# Substitutions in a minibinder against a Legionella secreted endonuclease

The target was a secreted endonuclease from Legionella, possibly just one domain of it: MLRFVVMAWAMFMLNSCAAHDERYYRLNPPELIDVMKACPEKQPRHLSCDELKPVFAEVSQMAYQLQINPQRFGSRILSLQEELGKQQALLEQNPNQPQLAADIEKKQQQLAELLAIVRWLEAPEG

The starting binder was a 65-residue helical miniprotein: SSEENRKFFDETFNKVEEMEKNGISFEEIIKILRELKKNTDDERQKEIYAIFIVIVKAKLARQQQ

Here is the predicted structure of the unmutated complex.
């Protein structure tokens, strides 16, 4: 049983779906943790352990913030959702606002990363 | 709306506090929150329940130290 899991993992790493970028790992903390545990002995194919270290540090900081003050973390999520709603309405009224569109995209990424941390830490068993 | 979501956050806080006051174990509070999360179709409510699951898991971990 364990031999099939190891072989399947190796075959998966040879396929094009092994092209996980930094954004993927920010949104999938458990996979980031697993990759970092194998560093430096196993280097990921498309990103180096050195390239993932700052991503791991940022994800770890967000997880720490949730653990030490979950109410503040939750309030931050609610505020981002509120701000995004207002900005999206403004962009809909006048779609030619490239700075506003860029700000919306940045906030959407920030929100997605915070929610990924919540999903990770609320999941049964860790 | 954001006002409704903040009200829901505060109401959920009060529900969890009431469960603790009534002697419901942290393990059971987590089960209740998971069921509440499963039974709502509102994505904001799911996210809020998830935050409170993390809160109670942290309390449980401290209790077991």
């Amino acid at each position: 049983m364990l031999r099939f899991v190891v072989m399947a993992w190796a075959m998966f790493m040879l396929n094009s779906c092994a092209a996980h970028d930094e954004r993927y790992y920010r949104l999938n903390p458990p996979e980031l943790i697993d990759v970092m545990k194998a560093c430096p002995e196993k280097q990921p194919r498309h990103l180096s352990c050195d390239e993932l270290k700052p991503v791991f540090a940022e994800v770890s900081q967000m997880a720490y913030q949730l653990q030490i003050n979950p109410q503040r973390f939750g309030s931050r999520i609610l505020s981002l959702q509120e701000e995004l709603g207002k900005q999206q309405a403004l962009l809909e009224q006048n779609p030619n606002q490239p700075q506003l569109a860029a700000d919306i995209e940045k906030k959407q990424q920030q929100l997605a990363e915070l929610l990924a941390i919540v999903r990770w830490l609320e999941a049964p068993e860790g | 709306s954001s006002e409704e979501n903040r009200k829901f956050f505060d109401e959920t806080f009060n529900k969890v506090e009431e469960m603790e006051k009534n002697g419901i174990s942290f393990e059971e509070i987590i089960k209740i929150l998971r069921e509440l999360k499963k039974n709502t179709d509102d994505e904001r409510q799911k996210e809020i329940y998830a935050i409170f699951i993390v809160i109670v898991k942290a309390k449980l971990a401290r209790q077991q130290q």

The site on the target was mostly helical. It combined nonpolar residues (Leu66, Pro70, Gly74, Leu78, Leu115, Val118, Leu121) with polar ones (Gln71, Ser79, Gln81, Glu82, Glu122), and ran into a loop at Ala123 and Pro124. The binder's helix 1 lay along the stretch from Gln71 to Glu82, helix 2 reached Glu122 and Pro124, and helix 3 crossed the nonpolar patch.

Every structure and every effect on binding described here came from computation, not from experiment. Each round made a substitution in the current lead, meaning the best design up to that point, and was judged against it.

## Around the target's Glu122

Round 1 tried Lys57→Glu in the binder's helix 3, which was predicted to be strongly deleterious. Lys57 had hydrogen-bonded to the backbone of the target's Leu121 and Ala123 and rested against Glu122. The variant could not be placed on the target with confidence. Backbone carbonyls at the end of a helix suit a positively charged donor, so a carboxylate there, next to Glu122, was probably repelled.

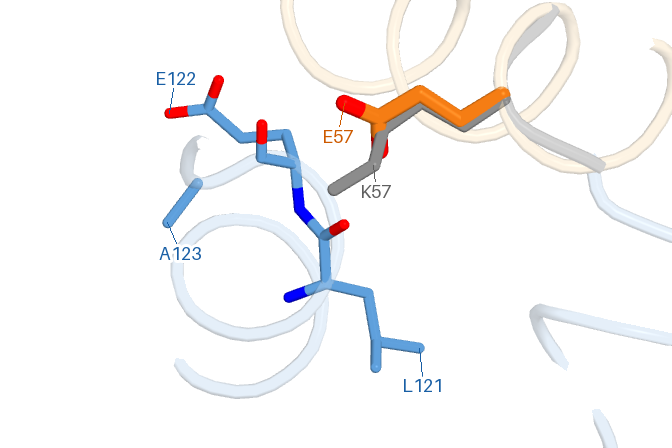
Lys57→Glu, with the variant laid onto the earlier design's pose, showing the old side chain in gray, the new one in orange and the target's Leu121, Glu122 and Ala123 in blue. These views use one predicted model apiece and draw its polar contacts as dashes; the discussion ignores those that don't recur across predictions.

In round 2, Ala50→Val ranked far lower. The binder's alanine had sat against the target's Glu122, and with valine no reliable binding arrangement emerged. The likely reason was space, since a β-branched side chain needs more room than a single methyl group.

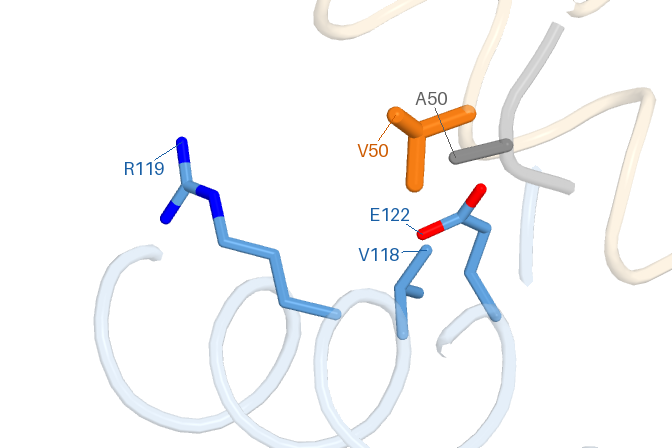
Ala50→Val beside the target's Val118, Arg119 and Glu122.

Round 3 made Lys38→Ala in helix 2, and the change was predicted to be neutral. Neither side chain had a lasting contact with the target, so there was little to lose or gain. The starting design remained the current lead.

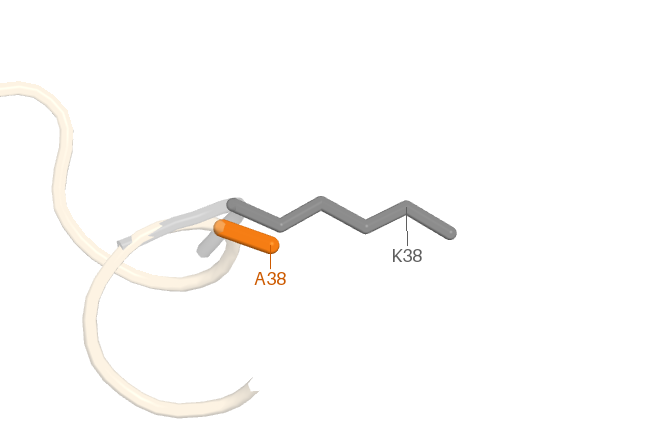
Lys38→Ala, with no target residue near enough to be drawn.

With Lys57→Gln in round 4, the binder was predicted to bind more weakly. Glutamine only grazed the target's Leu121 and Glu122, and the lysine's backbone hydrogen bonds were gone. Elsewhere, the binder's Ile51 gained contact with Gly74, while Phe9 lost Gln71 and Arg44 lost its hydrogen bond to Gln81. A shorter, uncharged donor apparently could not stand in for lysine.

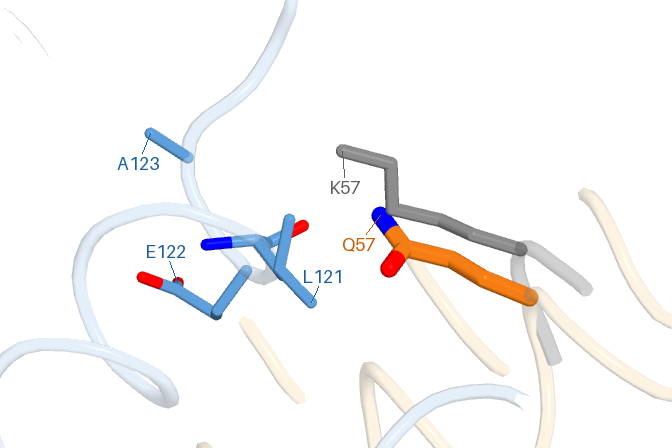
Lys57→Gln near the target's Leu121, Glu122 and Ala123.

Round 5, Val54→Phe, was predicted to bind much worse. The binder's valine had nestled among the target's Leu66, Leu121 and Glu122, and the variant's position on the target was too uncertain to interpret. Although phenylalanine is also hydrophobic, its ring was probably too large for that space.

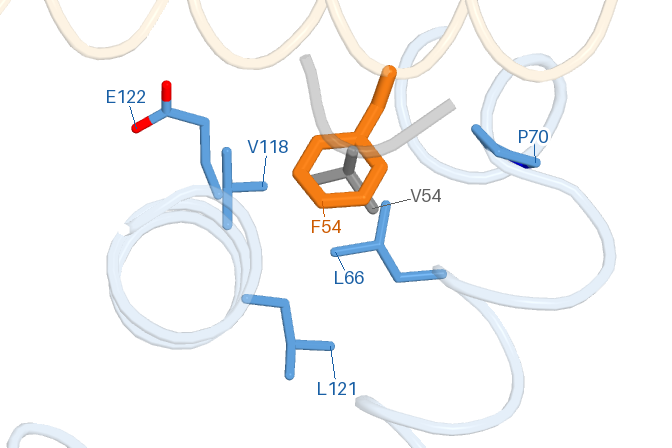
Val54→Phe among the target's Leu66, Pro70, Val118, Leu121 and Glu122.

## The flanks of the site

Phe13→Leu, in round 6, ranked about level with the current lead. The ring on the binder's helix 1 had lain against the target's Gln71, which leucine hardly reached. The binder's Phe9 also lost Gln71, while Ile48 picked up Leu78 and Ile51 picked up Gly74. Either the ring contributed little or these small shifts made up for it.

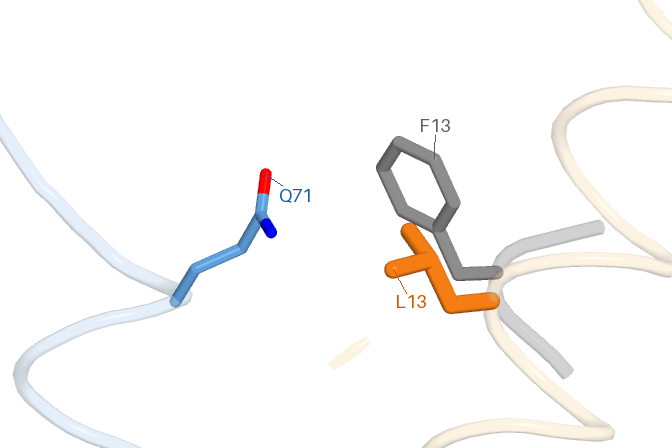
Phe13→Leu next to the target's Gln71.

Round 7 introduced Lys37→Asn in helix 2, and the design ranked lower. Lysine had formed a salt bridge with the target's Glu122, whereas the short, neutral asparagine made no persistent contact. The binder's Arg44 also lost its hydrogen bond to Gln81. New packing of Ile48 on Leu78 and Ile51 on Gly74 did not compensate, which suggested that the charge pair was worth keeping.

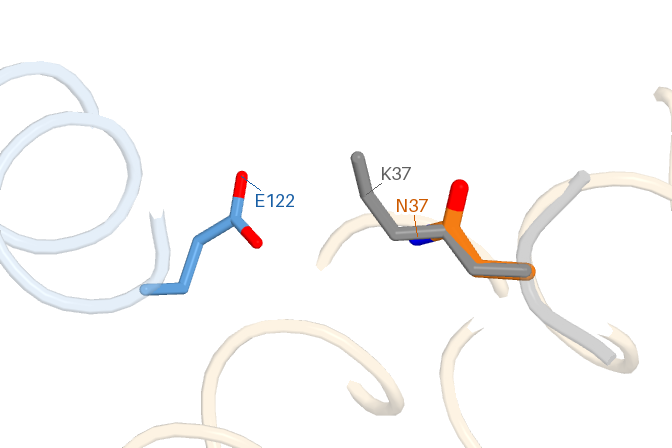
Lys37→Asn opposite the target's Glu122.

In round 8, Ile53→Lys was predicted to be deleterious. Isoleucine had simply packed against the target's Glu122. Lysine kept that contact, packed against Glu125 too, formed salt bridges with both and hydrogen-bonded to the backbone of Gly126. However, the binder's Arg34 lost its salt bridge and backbone hydrogen bond to Glu122, along with its contact with Pro124. The new lysine may have displaced the arginine in a region already rich in positive charge, showing how an attractive salt bridge can cost a neighbour its own.

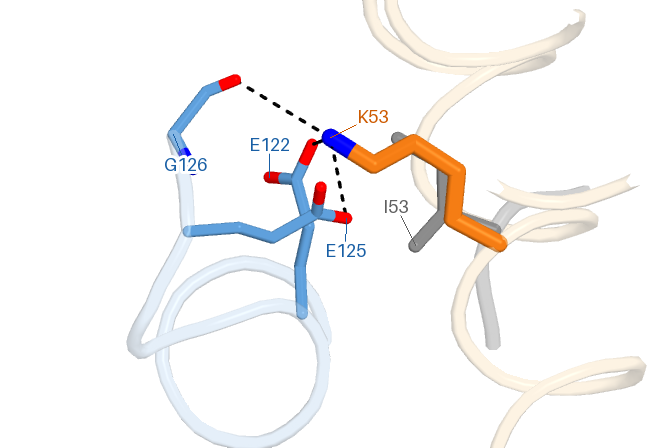
Ile53→Lys with the target's Glu122, Glu125 and Gly126.

The round 9 variant, Arg6→Ser, was predicted to bind worse. From the binder's helix 1, arginine had lain across the target's Leu78 and hydrogen-bonded to Ser79. Serine, presumably too short, held on to neither. The Phe9 contact with Gln71 and the Arg44 hydrogen bond to Gln81 also disappeared, while Ile51 gained Gly74.

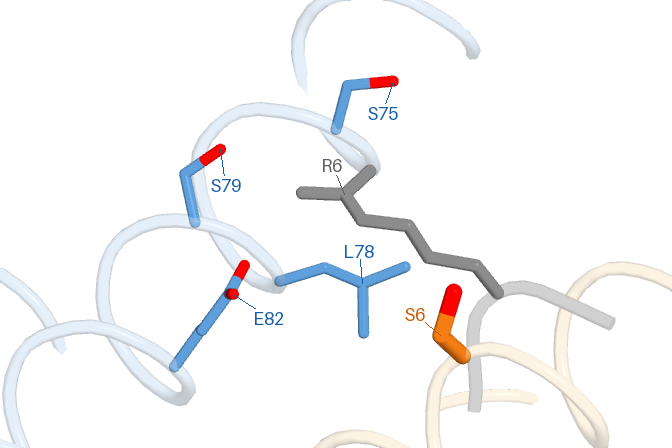
Arg6→Ser facing the target's Ser75, Leu78, Ser79 and Glu82.

Round 10 tested Lys57→Arg, which ranked lower. Arginine kept the charge and hydrogen-bonded to the backbone of the target's Leu121, Glu122 and Ala123, but lacked the lysine's packing against Glu122. The binder's Ile48 gained Leu78, and Phe9 lost Gln71. These contacts did not clearly explain the drop. Taken with the glutamate and glutamine results, it suggested that the spot favored lysine's slim shape as well as its charge.

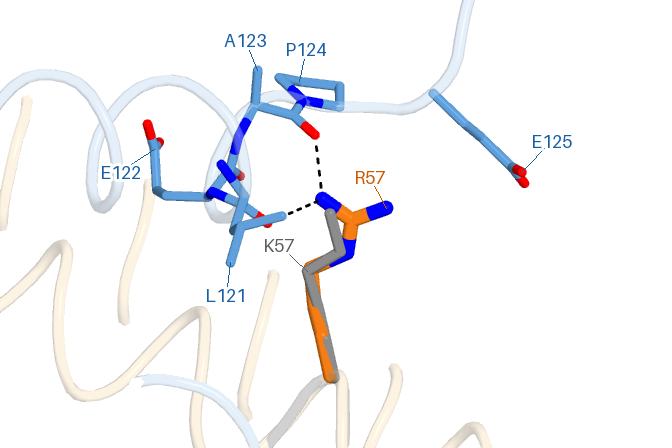
Lys57→Arg beside the target's residues from Leu121 to Glu125.

## The nonpolar middle of the interface

Val54→Ala, in round 11, was predicted to weaken binding. Alanine still touched the target's Leu121 and Glu122 but no longer reached Leu66. The binder's Ile51 gained Ile77 and Ala58 gained Gln67, while Glu47 lost Leu115. With phenylalanine apparently too large and alanine too small, this position seemed to need something close to valine in size.

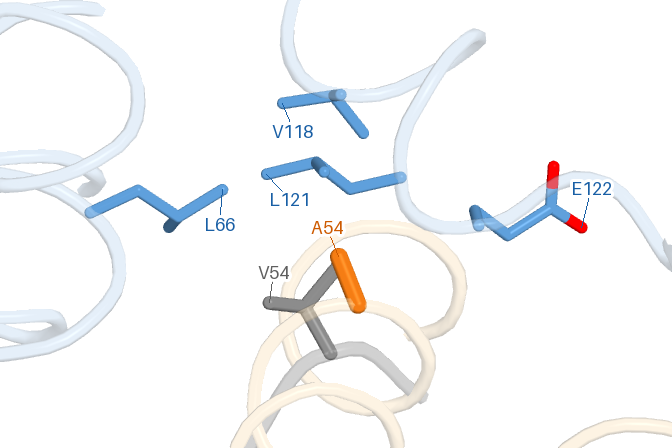
Val54→Ala among the target's Leu66, Val118, Leu121 and Glu122.

Round 12 made Phe9→Leu, and the design was predicted to bind far more tightly. Phenylalanine had covered the target's Gln71, Gly74 and Leu78; leucine kept all three and added Ser75. The binder's Asn5 and Arg44 now met Leu78 and Ile51 reached Leu66, although Arg6 lost Leu78 and Arg34 lost Pro124. A glycine leaves a shallow hollow on a helix, and leucine may have fitted it better than the rigid ring, letting the binder settle closer. This variant became the current lead.

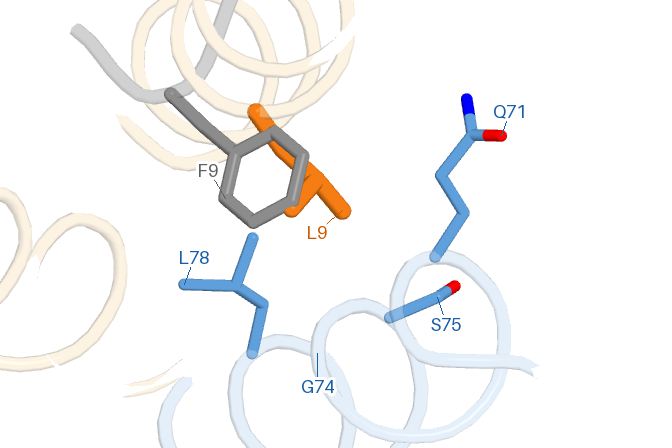
Phe9→Leu against the target's Gln71, Gly74, Ser75 and Leu78.

In round 13, Ile51→Val, made on the Leu9 design, ranked far lower. Valine touched the same target residues as isoleucine had, namely Leu66, Pro70 and Val118. The binder's Leu9 lost Gln71 and Ile48 gained Leu78, modest changes that did not account for so large a drop. One possibility was that removing a single carbon left a cavity in the middle of the interface.

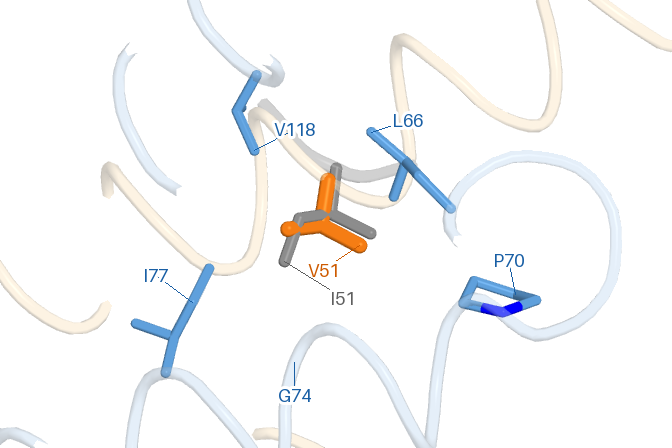
Ile51→Val surrounded by the target's Leu66, Pro70, Gly74, Ile77 and Val118.

Ile55→Tyr followed in round 14 and was predicted to be beneficial. In the current lead, isoleucine had touched the target's Gln67 and Pro70. Tyrosine packed against Pro70 alone, the binder's Ala58 took up the Gln67 contact, and Arg44 lost Leu78. Aromatic rings often stack well on proline, which may explain the gain. The design carrying both Leu9 and Tyr55 became the current lead.

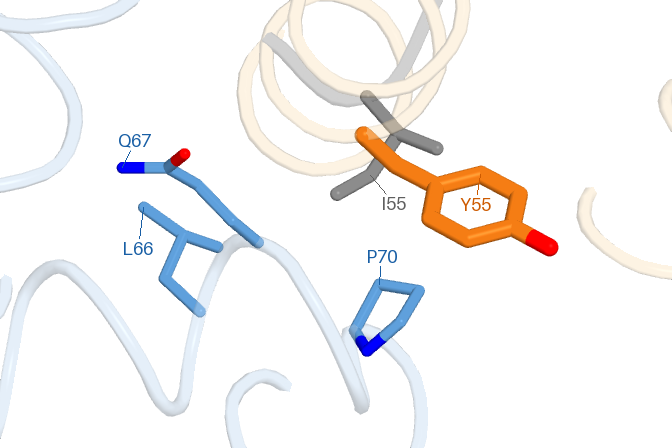
Ile55→Tyr near the target's Leu66, Gln67 and Pro70.

## The polar rim at Gln71, Gln81 and Glu122

Round 15, Asp10→Tyr, left the ranking essentially unchanged. In the current lead, the binder's aspartate hydrogen-bonded to the target's Gln71, which tyrosine merely brushed. Arg6 also lost a hydrogen bond it had been making to the target's Ser75. Such bonds at an edge compete with water, which may be why losing them cost so little. Asp10 was kept.

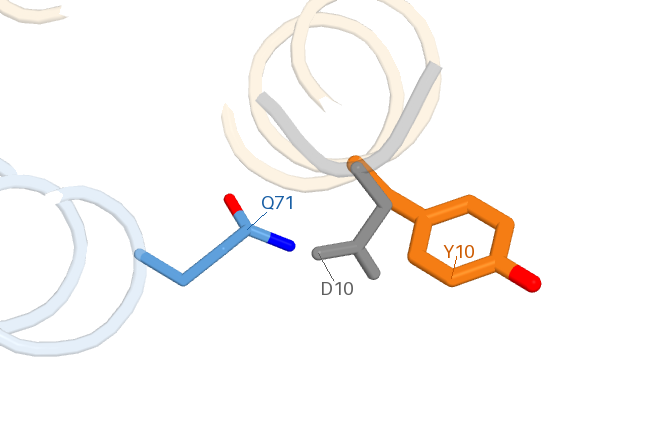
Asp10→Tyr next to the target's Gln71.

For Ile53→Met in round 16, binding was predicted to stay about the same. Methionine lay against the target's Glu122 as isoleucine had, though the binder's Arg34 lost its hydrogen bond to that residue's backbone. Unlike the lysine tried here, methionine brought no extra charge, which may explain why it was tolerated. Ile53 stayed.

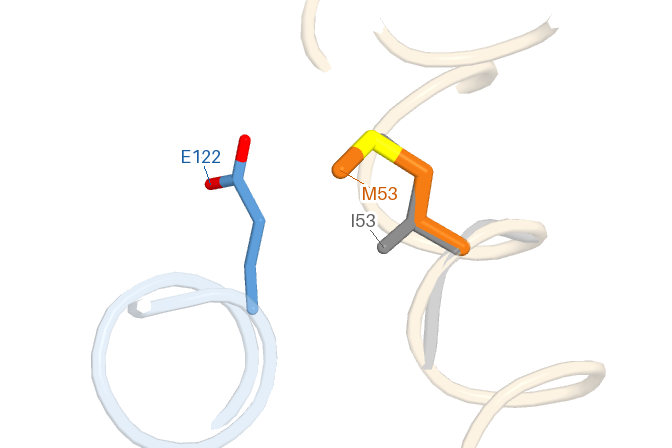
Ile53→Met beside the target's Glu122.

Arg44→Gln, in round 17, was predicted to be neutral. The binder's arginine had both hydrogen-bonded to the target's Gln81 and packed against it, and glutamine retained only the hydrogen bond. With an uncharged partner, a neutral polar side chain seemed sufficient. The current lead kept arginine.

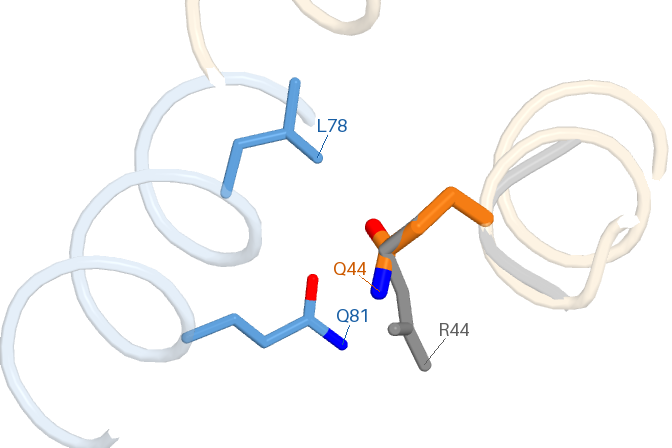
Arg44→Gln near the target's Leu78 and Gln81.

Round 18 made Phe13→Tyr, which ranked neither higher nor lower to any clear degree. Both rings rested on the target's Gln71, and the added hydroxyl found no new partner. Like the earlier leucine result, this pointed to a forgiving position, and the substitution was not carried forward.

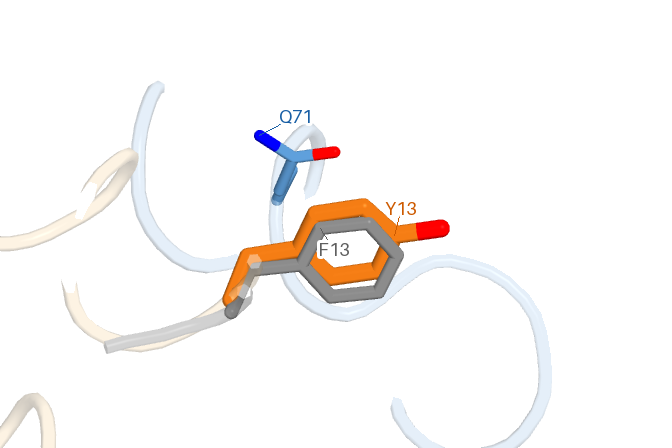
Phe13→Tyr against the target's Gln71.

## The whole interface

The best design overall was the round 14 lead, carrying Phe9→Leu and Ile55→Tyr. It ranked far higher than the starting binder, and its interface was predicted with confidence.

Its sequence was: SSEENRKFLDETFNKVEEMEKNGISFEEIIKILRELKKNTDDERQKEIYAIFIVYVKAKLARQQQ

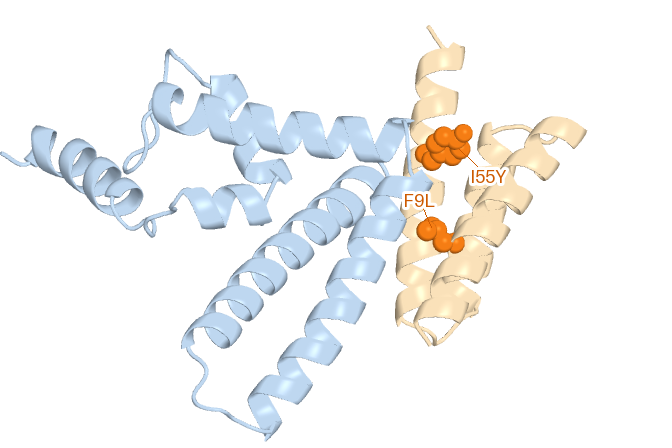
The final complex, with the target in pale blue, the binder in pale orange and the substituted side chains, Leu9 and Tyr55, as orange spheres.

The predictions favored a closely fitted nonpolar centre. On the binder, that meant leucine at position 9 over the target's Gly74 and Leu78, isoleucine at 51 against Leu66, Pro70 and Val118, valine at 54 between Leu66 and Leu121, and tyrosine at 55 on Pro70. Position 50, against Glu122, did better with the small alanine.

Around that centre, they favored long, positively charged binder side chains in particular places: Lys57 at the backbone of the target's Leu121 to Ala123, Lys37 paired with Glu122, and Arg6 reaching Ser75, Ser79 and Glu82. Position 53 accepted either isoleucine or methionine. Binder positions 10, 13, 38 and 44 tolerated the substitutions tried, without benefit.

The changes to avoid, by these predictions, were extra bulk at binder positions 50 and 54, smaller side chains at 51 and 54, and short neutral ones at 6 and 37. So were an added positive charge at 53 and replacement of Lys57, where even arginine fell short and an acid fared worst.